# An antibody Fv against a bacterial DUF2249 domain-containing protein

The surface covered by the binder combines helices, loops and strands of a bacterial DUF2249 domain-containing protein, and mixes exposed prolines and aromatic rings with charged side chains. All structures and binding changes described here come from computational prediction, with no laboratory measurement.

Target, possibly one domain of the protein: MTTTSTKTTVDVRTIAPRDRHPLIFGTFSSLAQDEALLLINDHDPKPLYYQFQAEHGGEFSWEYLEEGPDVWRVRIGRVAACCS

Starting Fv: VH: DVQLQESGPSLVKPSQTLSLTCSVTGDYNDDNLFSWIRKFPGNRLEYMGYVLVSGSSGYNPSLKSRISITRDTSKNQYYLDLNSVTTEDTATYYCANLGYGYWGQGTLVTVSA VL: DIVLTQSPATLSVTPGNSVSLSCRASQSIKRRLHWYQQKSHESPRLLIKYASTLASGIPSRFSGSGSGTDFTLSINSVETEDFGMYFCQQDFSQLSTFGGGTKLEIK

Modelled complex:
Amino acid sequence: MTTTSTKTTVDVRTIAPRDRHPLIFGTFSSLAQDEALLLINDHDPKPLYYQFQAEHGGEFSWEYLEEGPDVWRVRIGRVAACCS
Amino acid sequence: DVQLQESGPSLVKPSQTLSLTCSVTGDYNDDNLFSWIRKFPGNRLEYMGYVLVSGSSGYNPSLKSRISITRDTSKNQYYLDLNSVTTEDTATYYCANLGYGYWGQGTLVTVSA
Amino acid sequence: DIVLTQSPATLSVTPGNSVSLSCRASQSIKRRLHWYQQKSHESPRLLIKYASTLASGIPSRFSGSGSGTDFTLSINSVETEDFGMYFCQQDFSQLSTFGGGTKLEIK
């Protein structure tokens, strides 16, 4: 599967935890088809992943680029509609 | 710091619903995931399921028809309901935020006639 | 589901000696393996996260190694407060699982 191009980087490590999800989802909503954001986080964003599954199931991609322990990098893409 | 504390009955009769509350104090947000885990006699741990602050949940398939995990964000409380219990459900029940390694103190629930 | 198999089930040791505990996963879980200690009447205490990272406040005599399917918890120079149950836990899958545990007891 072709990876989507990273359009922007969202580094939430200096952002208060309560503000992180709104920023990430706001950025995701601004992505065009086949665009992605690079999330940089200080912990495993598994709760975020499950929220994406619940709210955007089938409409996003999720690729860990770095899996801690101190820095977590995830590429979150907007999934293109499949033609076939 | 986040603190978790379980509360609920210590004795439940077979066929009844086991209902427990996890009270959470401290800072929390939408990126928290709260789990219920139980420890059987003989020291076996079983992951039961989770709920997100957003309300989405996931359950262990072995319990899927009997379990419900919910939350009330205004009270910062998370709930476990386990229906149709048997003596095999006797265990110490924990709520936890495993991402941060936080566990409640646990509450022993005995299912007995 | 991912099965974690811990061995041995029981390990008897004289304080001052070193031990290693094994956890094996039924499929690769990369480094998403965590170790807990649980003493009688206490909640589980996180020791090692992500195979090898020492959790905050945990003595340096504890260490972890491994990736993929084979993982080891090592305790250098066991102390009397170290006796109890040790569990491995994976969070690679959506629903976590635990190993069956290793009881560390005084010889």
């Amino acid at each position: 599967m072709t990876t989507t191009s990273t359009k922007t980087t969202v580094d939430v490590r200096t952002i208060a935890p309560r503000d992180r999800h709104p920023l990430i989802f706001g950025t995701f909503s601004s992505l065009a088809q086949d665009e992605a954001l690079l999330l940089i986080n200080d912990h495993d964003p598994k709760p975020l992943y499950y929220q994406f599954q619940a709210e955007h199931g089938g409409e996003f991609s999720w690729e860990y680029l770095e899996e801690g322990p101190d820095v977590w990098r995830v590429r979150i893409g907007r999934v293109a509609a499949c033609c076939s | 710091d986040v603190q978790l504390q379980e509360s609920g009955p210590s004795l439940v009769k077979p066929s009844q619903t086991l209902s427990l509350t996890c009270s959470v104090t401290g800072d929390y947000n939408d990126d928290n995931l709260f789990s219920w885990i139980r420890k059987f006699p003989g020291n076996r741990l079983e992951y039961m399921g989770y709920v997100l602050v957003s309300g989405s949940s996931g359950y262990n398939p072995s319990l899927k028809s009997r379990i419900s995990i919910t939350r009330d964000t205004s009270k910062n409380q998370y709930y476990l309901d386990l229906n149709s219990v048997t003596t095999e459900d006797t265990a110490t029940y924990y709520c936890a935020n495993l991402g941060y390694g936080y566990w409640g103190q646990g509450t022993l629930v005995t299912v007995s006639a | 589901d991912i099965v974690l198999t811990q061995s041995p089930a029981t390990l008897s040791v004289t304080p001052g000696n070193s031990v290693s505990l094994s956890c094996r996963a039924s499929q690769s879980i990369k480094r998403r393996l965590h170790w807990y200690q649980q003493k009688s009447h206490e909640s589980p205490r996180l020791l090692i996260k992500y195979a090898s990272t020492l959790a905050s406040g945990i003595p340096s005599r504890f260490s972890g190694s491994g990736s993929g399917t084979d993982f080891t918890l090592s305790i250098n120079s066991v102390e009397t407060e170290d006796f109890g149950m040790y569990f491995c836990q994976q969070d690679f899958s959506q629903l976590s699982t635990f190993g069956g545990g290793t009881k560390l007891e005084i010889k």

Numbering is sequential along each chain, rather than following an antibody scheme. Binder residues are marked VH or VL. Initially, VH lies over the target's Pro17, His21, His43, Pro47, Tyr50 and Gln51, while VL reaches Asp44, Lys46, Tyr50, Tyr64, Glu67, Pro69 and Trp72. Each step mutates the reference, the best design up to that point, and is compared with it.

## The heavy-chain loops and the Trp72 edge

Step 1 changes VH glycine 58 to arginine and VH glycine 99 to methionine, and predicted binding is improved. Neither glycine has a lasting target contact, nor does VH Arg58, but VH Met99 in CDR-H3 rests against the target's Asp44 and Pro47. A flexible, nonpolar side chain suits the proline ring and may account for the gain, although it is not tested alone. VH Ser54 also meets target Gln51, while VL Gln94 loses a backbone hydrogen bond to target Tyr50. This design becomes the reference.

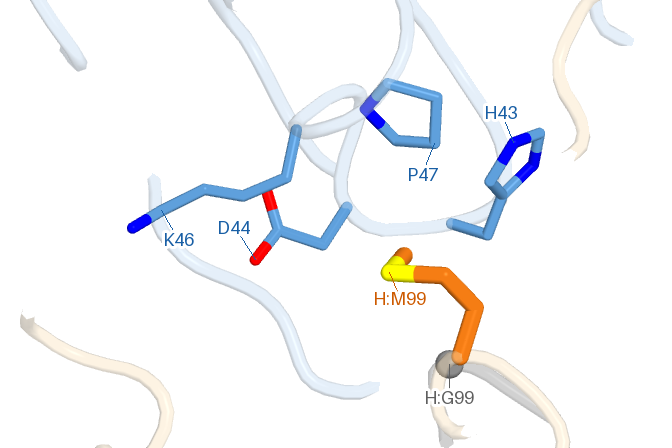
VH glycine 99 to methionine, with the old residue in gray, the new in orange, and target His43, Asp44, Lys46 and Pro47 in blue. The close-ups each come from a single predicted structure, whose polar contacts are dashed; some don't hold up in repeat predictions, and the text doesn't count them.

In step 2, VH aspartate 30 to tyrosine with VL tyrosine 50 to asparagine is predicted to weaken binding. VH Tyr30 in CDR-H1 lies against target Pro17, giving up the aspartate's packing and backbone hydrogen bond with His21. In CDR-L2, the smaller VL Asn50 only grazes target Trp72, which the tyrosine packs against. Either loss could be responsible, and neither mutation is kept.

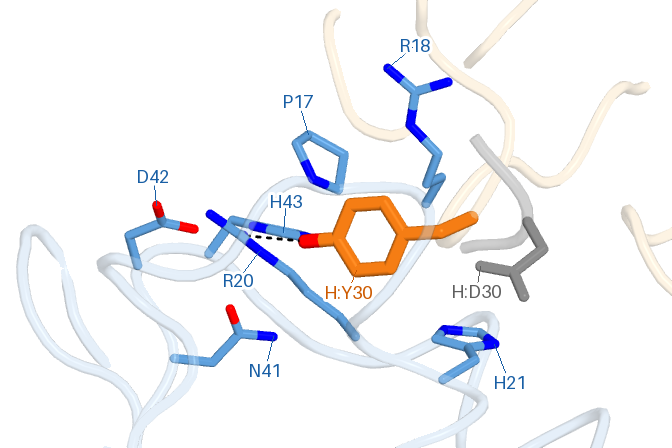
VH aspartate 30 to tyrosine, near target Pro17, Arg20, His21 and His43.

Step 3 combines VH valine 53 to tyrosine, serine 56 to asparagine and tyrosine 100 to phenylalanine, which together are predicted to strengthen binding. Two glancing contacts become closer: VH Asn56 in CDR-H2 packs against target Ala54, and VH Phe100 in CDR-H3 against His43. The longer amide and the ring without its hydroxyl may simply fit better, though their contributions cannot be separated. VH position 53 has no persistent contact either way. All three mutations enter the reference.

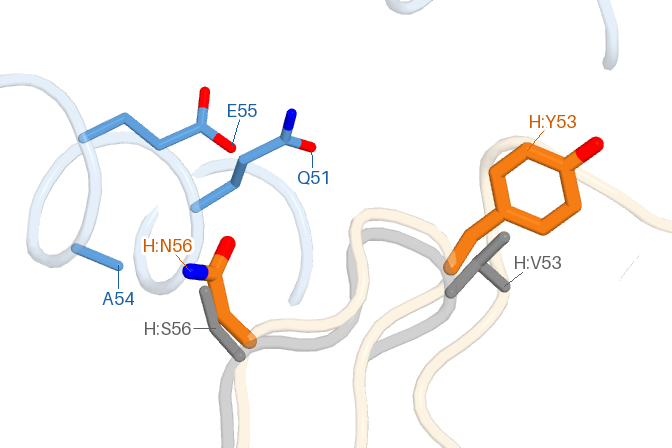
VH serine 56 to asparagine and valine 53 to tyrosine, with target Gln51, Ala54 and Glu55.

## CDR-H1, CDR-H2 and the target helices

Step 4 introduces VH aspartate 27 to tryptophan, asparagine 29 to leucine and asparagine 56 to histidine, leaving predicted binding essentially unchanged. VH His56 retains the Ala54 contact and adds packing and a hydrogen bond with target Glu55. VH Leu29, however, loses the asparagine's contacts with Pro17 and Arg18, and VH position 27 remains unengaged. These effects may cancel or may each be small. The reference stands.

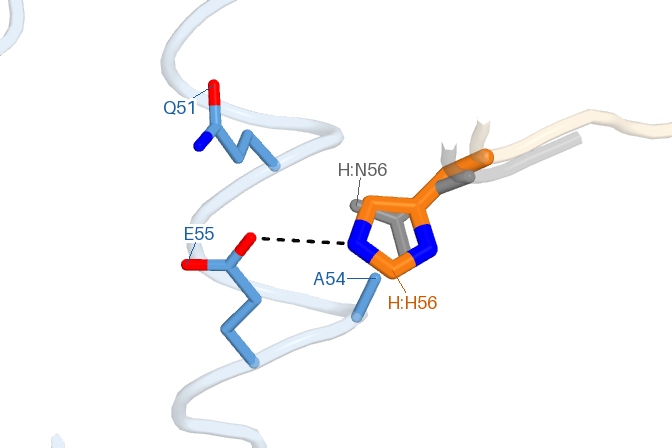
VH asparagine 56 to histidine, beside target Gln51, Ala54 and Glu55.

With VH asparagine 29 to isoleucine and VL phenylalanine 92 to lysine, step 5 also gives about the same predicted binding. VH Ile29 leaves target Pro17 and Arg18, although VH Tyr28 now meets Arg18. VL position 92 in CDR-L3 keeps its hydrogen bond to target Lys46, a backbone interaction that needs no particular side chain. The mutations are not retained.

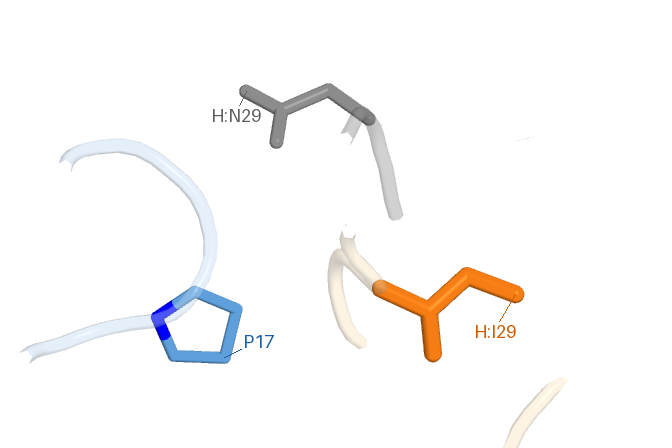
VH asparagine 29 to isoleucine near target Pro17, with the old binder superposed on the new pose.

Step 6, VH serine 54 to arginine with VL tyrosine 50 to tryptophan, is predicted to impair binding. VH Arg54 keeps the Gln51 contact, reaches target Phe25 and forms a salt bridge with Glu55. VL Trp50 still packs against Trp72, but its surroundings change. VL Arg32 loses its salt bridge to Glu67 while gaining a hydrogen bond to Tyr64, VL Thr53 leaves Pro69, and VL Asp91 loses its backbone hydrogen bond to Lys46. The bulkier ring may unsettle the light chain, though VH Arg54 could share the blame. Both mutations are dropped.

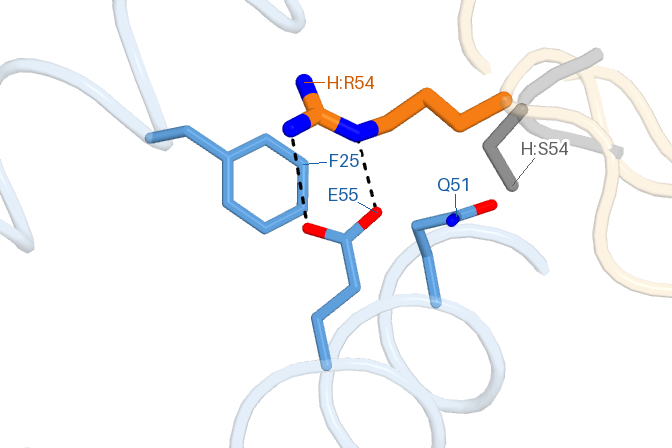
VH serine 54 to arginine, with target Phe25, Gln51 and Glu55.

## The light-chain loops at Lys46, Glu67 and Trp72

Step 7 changes VL lysine 30 to arginine and VL phenylalanine 92 to aspartate, with no clear effect on predicted binding. Despite keeping the positive charge, VL Arg30 in CDR-L1 makes only marginal contact with target Glu67, where the lysine forms a salt bridge. VL Asp92 loses the backbone bond to Lys46 without forming a charge pair, and VL Thr53 leaves Pro69. These contacts therefore appear dispensable here. The reference stays.

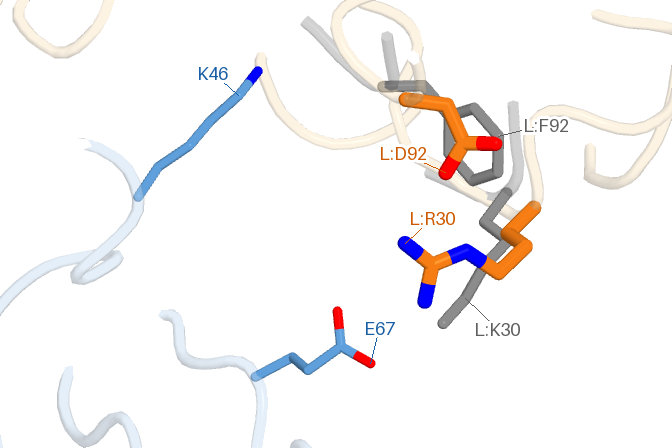
VL lysine 30 to arginine and phenylalanine 92 to aspartate, with target Lys46 and Glu67.

Step 8 tests VL tyrosine 50 to threonine alone, and predicted binding is reduced. The short threonine no longer reaches target Trp72. This isolates the value of the tyrosine, whose ring probably covers part of the tryptophan surface, and suggests that the same position contributes to the decline in step 2. The tyrosine is kept.

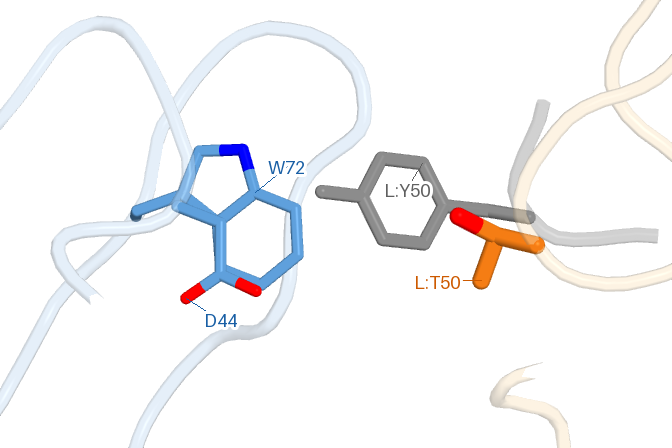
VL tyrosine 50 to threonine, near target Asp44 and Trp72.

## Contacts around target Tyr50 and His21

In step 9, VH tyrosine 50 to methionine leaves predicted binding about level. Both side chains pack against the target's own Tyr50, so this CDR-H2 position seems to accept nonpolar bulk without a ring. Elsewhere, VH Asp31 gains Pro17 and a salt bridge to Arg20, and VH Met99 gains His43, while the VH Ser54 contact with Gln51 and the VL Phe92 bond to Lys46 disappear. The mutation is not adopted.

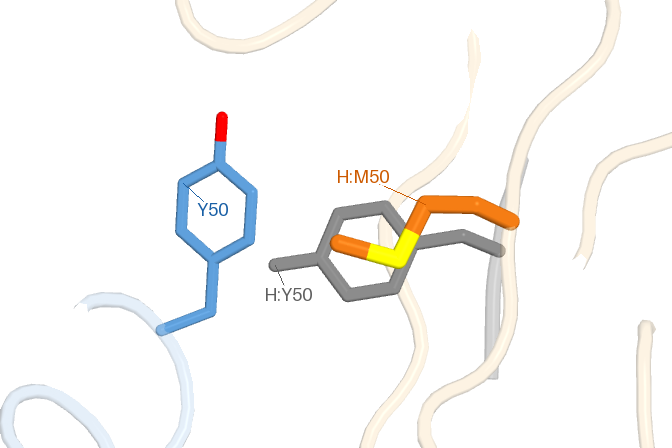
VH tyrosine 50 to methionine, beside target Tyr50.

VH aspartate 30 to serine, in step 10, likewise makes little difference to predicted binding. Serine preserves both the packing and the backbone hydrogen bond with target His21. The negative charge thus seems unnecessary, and a small residue holds a position that the tyrosine of step 2 does not. The reference keeps its aspartate.

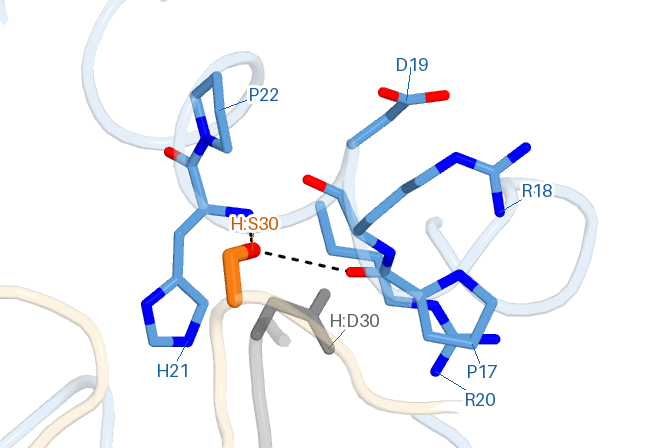
VH aspartate 30 to serine, with the target segment from Pro17 to Pro22.

Step 11 brings together VH aspartate 27 to serine, VL tyrosine 50 to arginine and VL serine 93 to arginine, and is predicted to weaken binding. VH position 27 stays clear of the target. VL Arg93 and Gln94 gain backbone hydrogen bonds to target Tyr50, and VL Arg50 still packs against Trp72. Contacts are lost between VL Lys30 and Glu67, VL Thr53 and Pro69, and VH Ser54 and Gln51, but each is also lost in a neutral step. Replacing VL Tyr50 is the likelier cause, which would mean that merely touching Trp72 is insufficient. None of the mutations is kept.

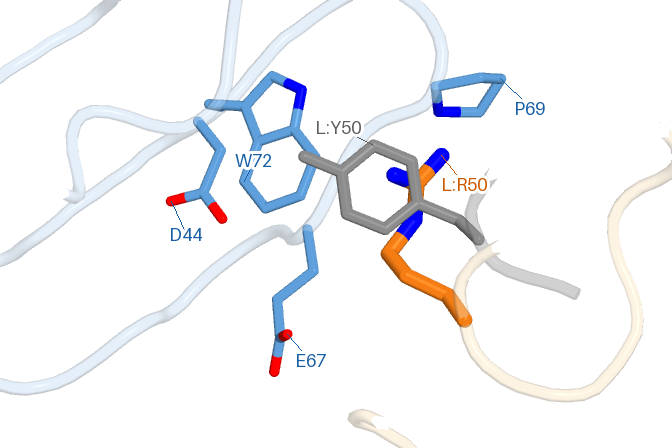
VL tyrosine 50 to arginine, with target Asp44, Glu67, Pro69 and Trp72.

## The Pro47 patch and the surrounding loops

In step 12, VH leucine 52 to tryptophan and VL threonine 53 to glycine greatly reduce predicted binding. VH Leu52 in CDR-H2 fits against target Pro47, Tyr50 and Gln51. Tryptophan loses Pro47, and nearby VH Ser54 and Asn56 lose Gln51 and Ala54, suggesting that the large ring displaces the loop. VL Gly53 hardly reaches Pro69, and new contacts, including a salt bridge from VL Lys49 to target Asp70, do not compensate. The two mutations are not separated, and both are discarded.

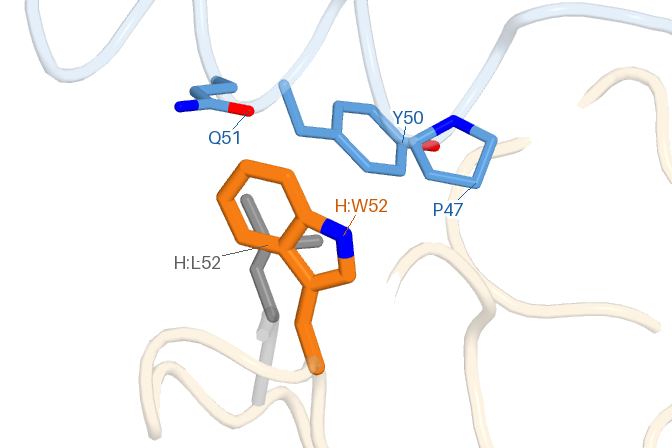
VH leucine 52 to tryptophan, with target Pro47, Tyr50 and Gln51.

Step 13, VH tyrosine 28 to phenylalanine, is predicted to improve binding. Neither ring makes a sustained target contact, so the effect is presumably indirect, perhaps through the shape of CDR-H1. VH Asp31 gains a salt bridge to Arg20 and VH Asn56 a hydrogen bond to Glu55, while VH Leu33 leaves Pro47. Similar bonds appear without benefit in steps 9 and 4, so the contacts do not fully explain the result. This design is the new reference.

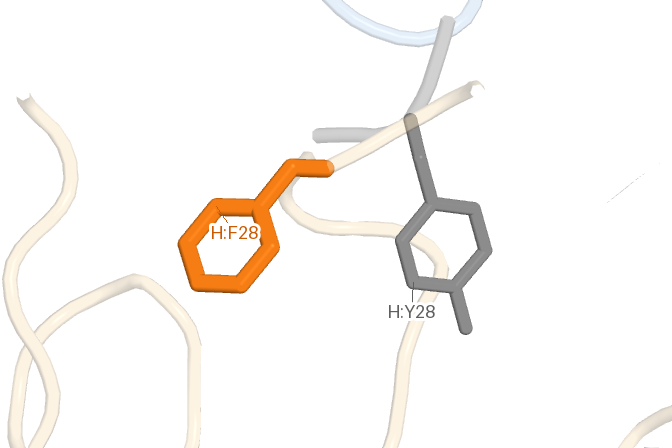
VH tyrosine 28 to phenylalanine, with no target residue close enough to be drawn.

Step 14 changes VH aspartate 31 to isoleucine, VH leucine 52 to aspartate and VL serine 93 to asparagine, and predicted binding is sharply reduced. VH Ile31 trades Pro17, His43 and the Arg20 salt bridge for packing against target His21, Ile24 and Leu48, while VH Asp30 loses His21. VH Asp52 keeps Gln51 but loses Pro47 and Tyr50, and places a negative charge near Glu55. VL position 93 barely engages the target in either form. Both VH mutations are plausible causes, and the reference is retained.

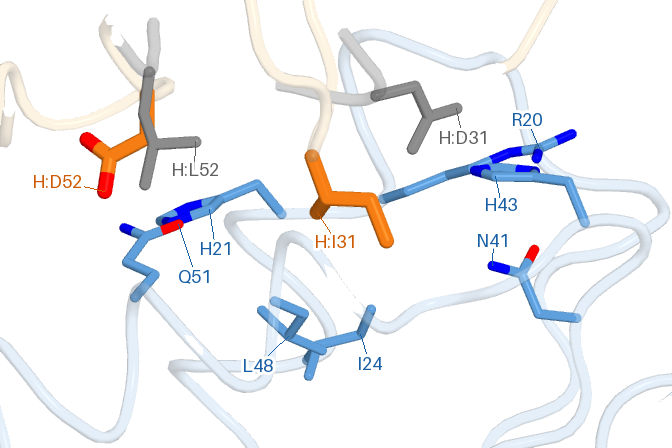
VH aspartate 31 to isoleucine and leucine 52 to aspartate, among target residues including Arg20, His21, His43 and Gln51.

For step 15, VL phenylalanine 92 to valine, predicted binding is effectively unchanged. The phenylalanine only brushes target Lys46 in the current reference, whereas valine makes a backbone hydrogen bond to it. Together with steps 5 and 7, this suggests that neither the bond nor the side chain matters much. The mutation is not carried forward.

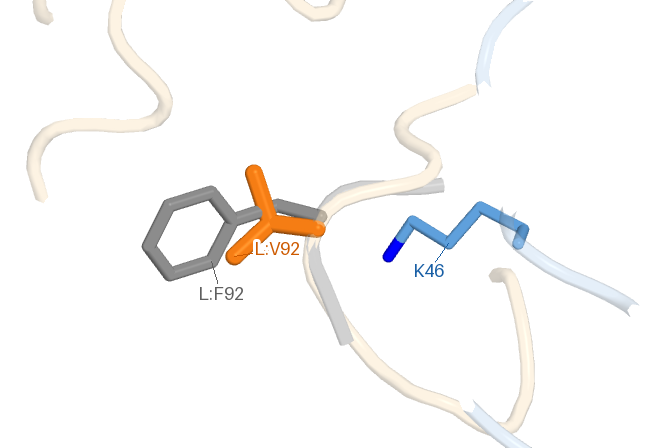
VL phenylalanine 92 to valine, beside target Lys46.

## The complete interface

The best design is that of step 13, which carries VH Phe28, Tyr53, Asn56, Arg58, Met99 and Phe100 with the original VL. Its predicted binding is greatly improved over the start, although the modelled interface is only moderately confident.

Final Fv: VH: DVQLQESGPSLVKPSQTLSLTCSVTGDFNDDNLFSWIRKFPGNRLEYMGYVLYSGNSRYNPSLKSRISITRDTSKNQYYLDLNSVTTEDTATYYCANLMFGYWGQGTLVTVSA VL: DIVLTQSPATLSVTPGNSVSLSCRASQSIKRRLHWYQQKSHESPRLLIKYASTLASGIPSRFSGSGSGTDFTLSINSVETEDFGMYFCQQDFSQLSTFGGGTKLEIK

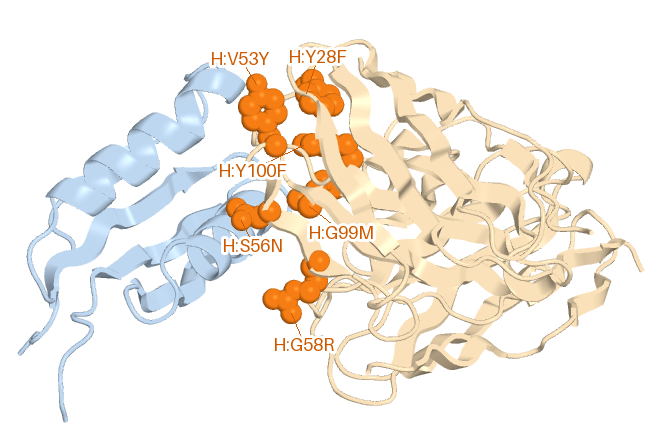
The final complex, with the target in pale blue, the binder in pale orange and side chains that differ from the start as orange spheres.

The predictions favor moderately sized nonpolar side chains around target Pro47: leucine at VH 52, which also meets Tyr50 and Gln51, and methionine at VH 99. They favor phenylalanine at VH 100 against His43 and asparagine at VH 56 against Ala54, though all four preferences rest on combined mutations. Single mutations support tyrosine at VL 50 against Trp72 and phenylalanine at VH 28, away from direct contact.

The modelled charge pairs join VH Asp31 to Arg20 and VL Arg32 to Asp44 and Glu67, with neither residue tested alone. VH 30 accepts aspartate or serine beside His21, VH 50 accepts tyrosine or methionine, and VH 29 and VL 92 tolerate several side chains. The predictions argue against replacing VL Tyr50, placing a bulky or acidic residue at VH 52, or accepting a new polar contact at the expense of established packing.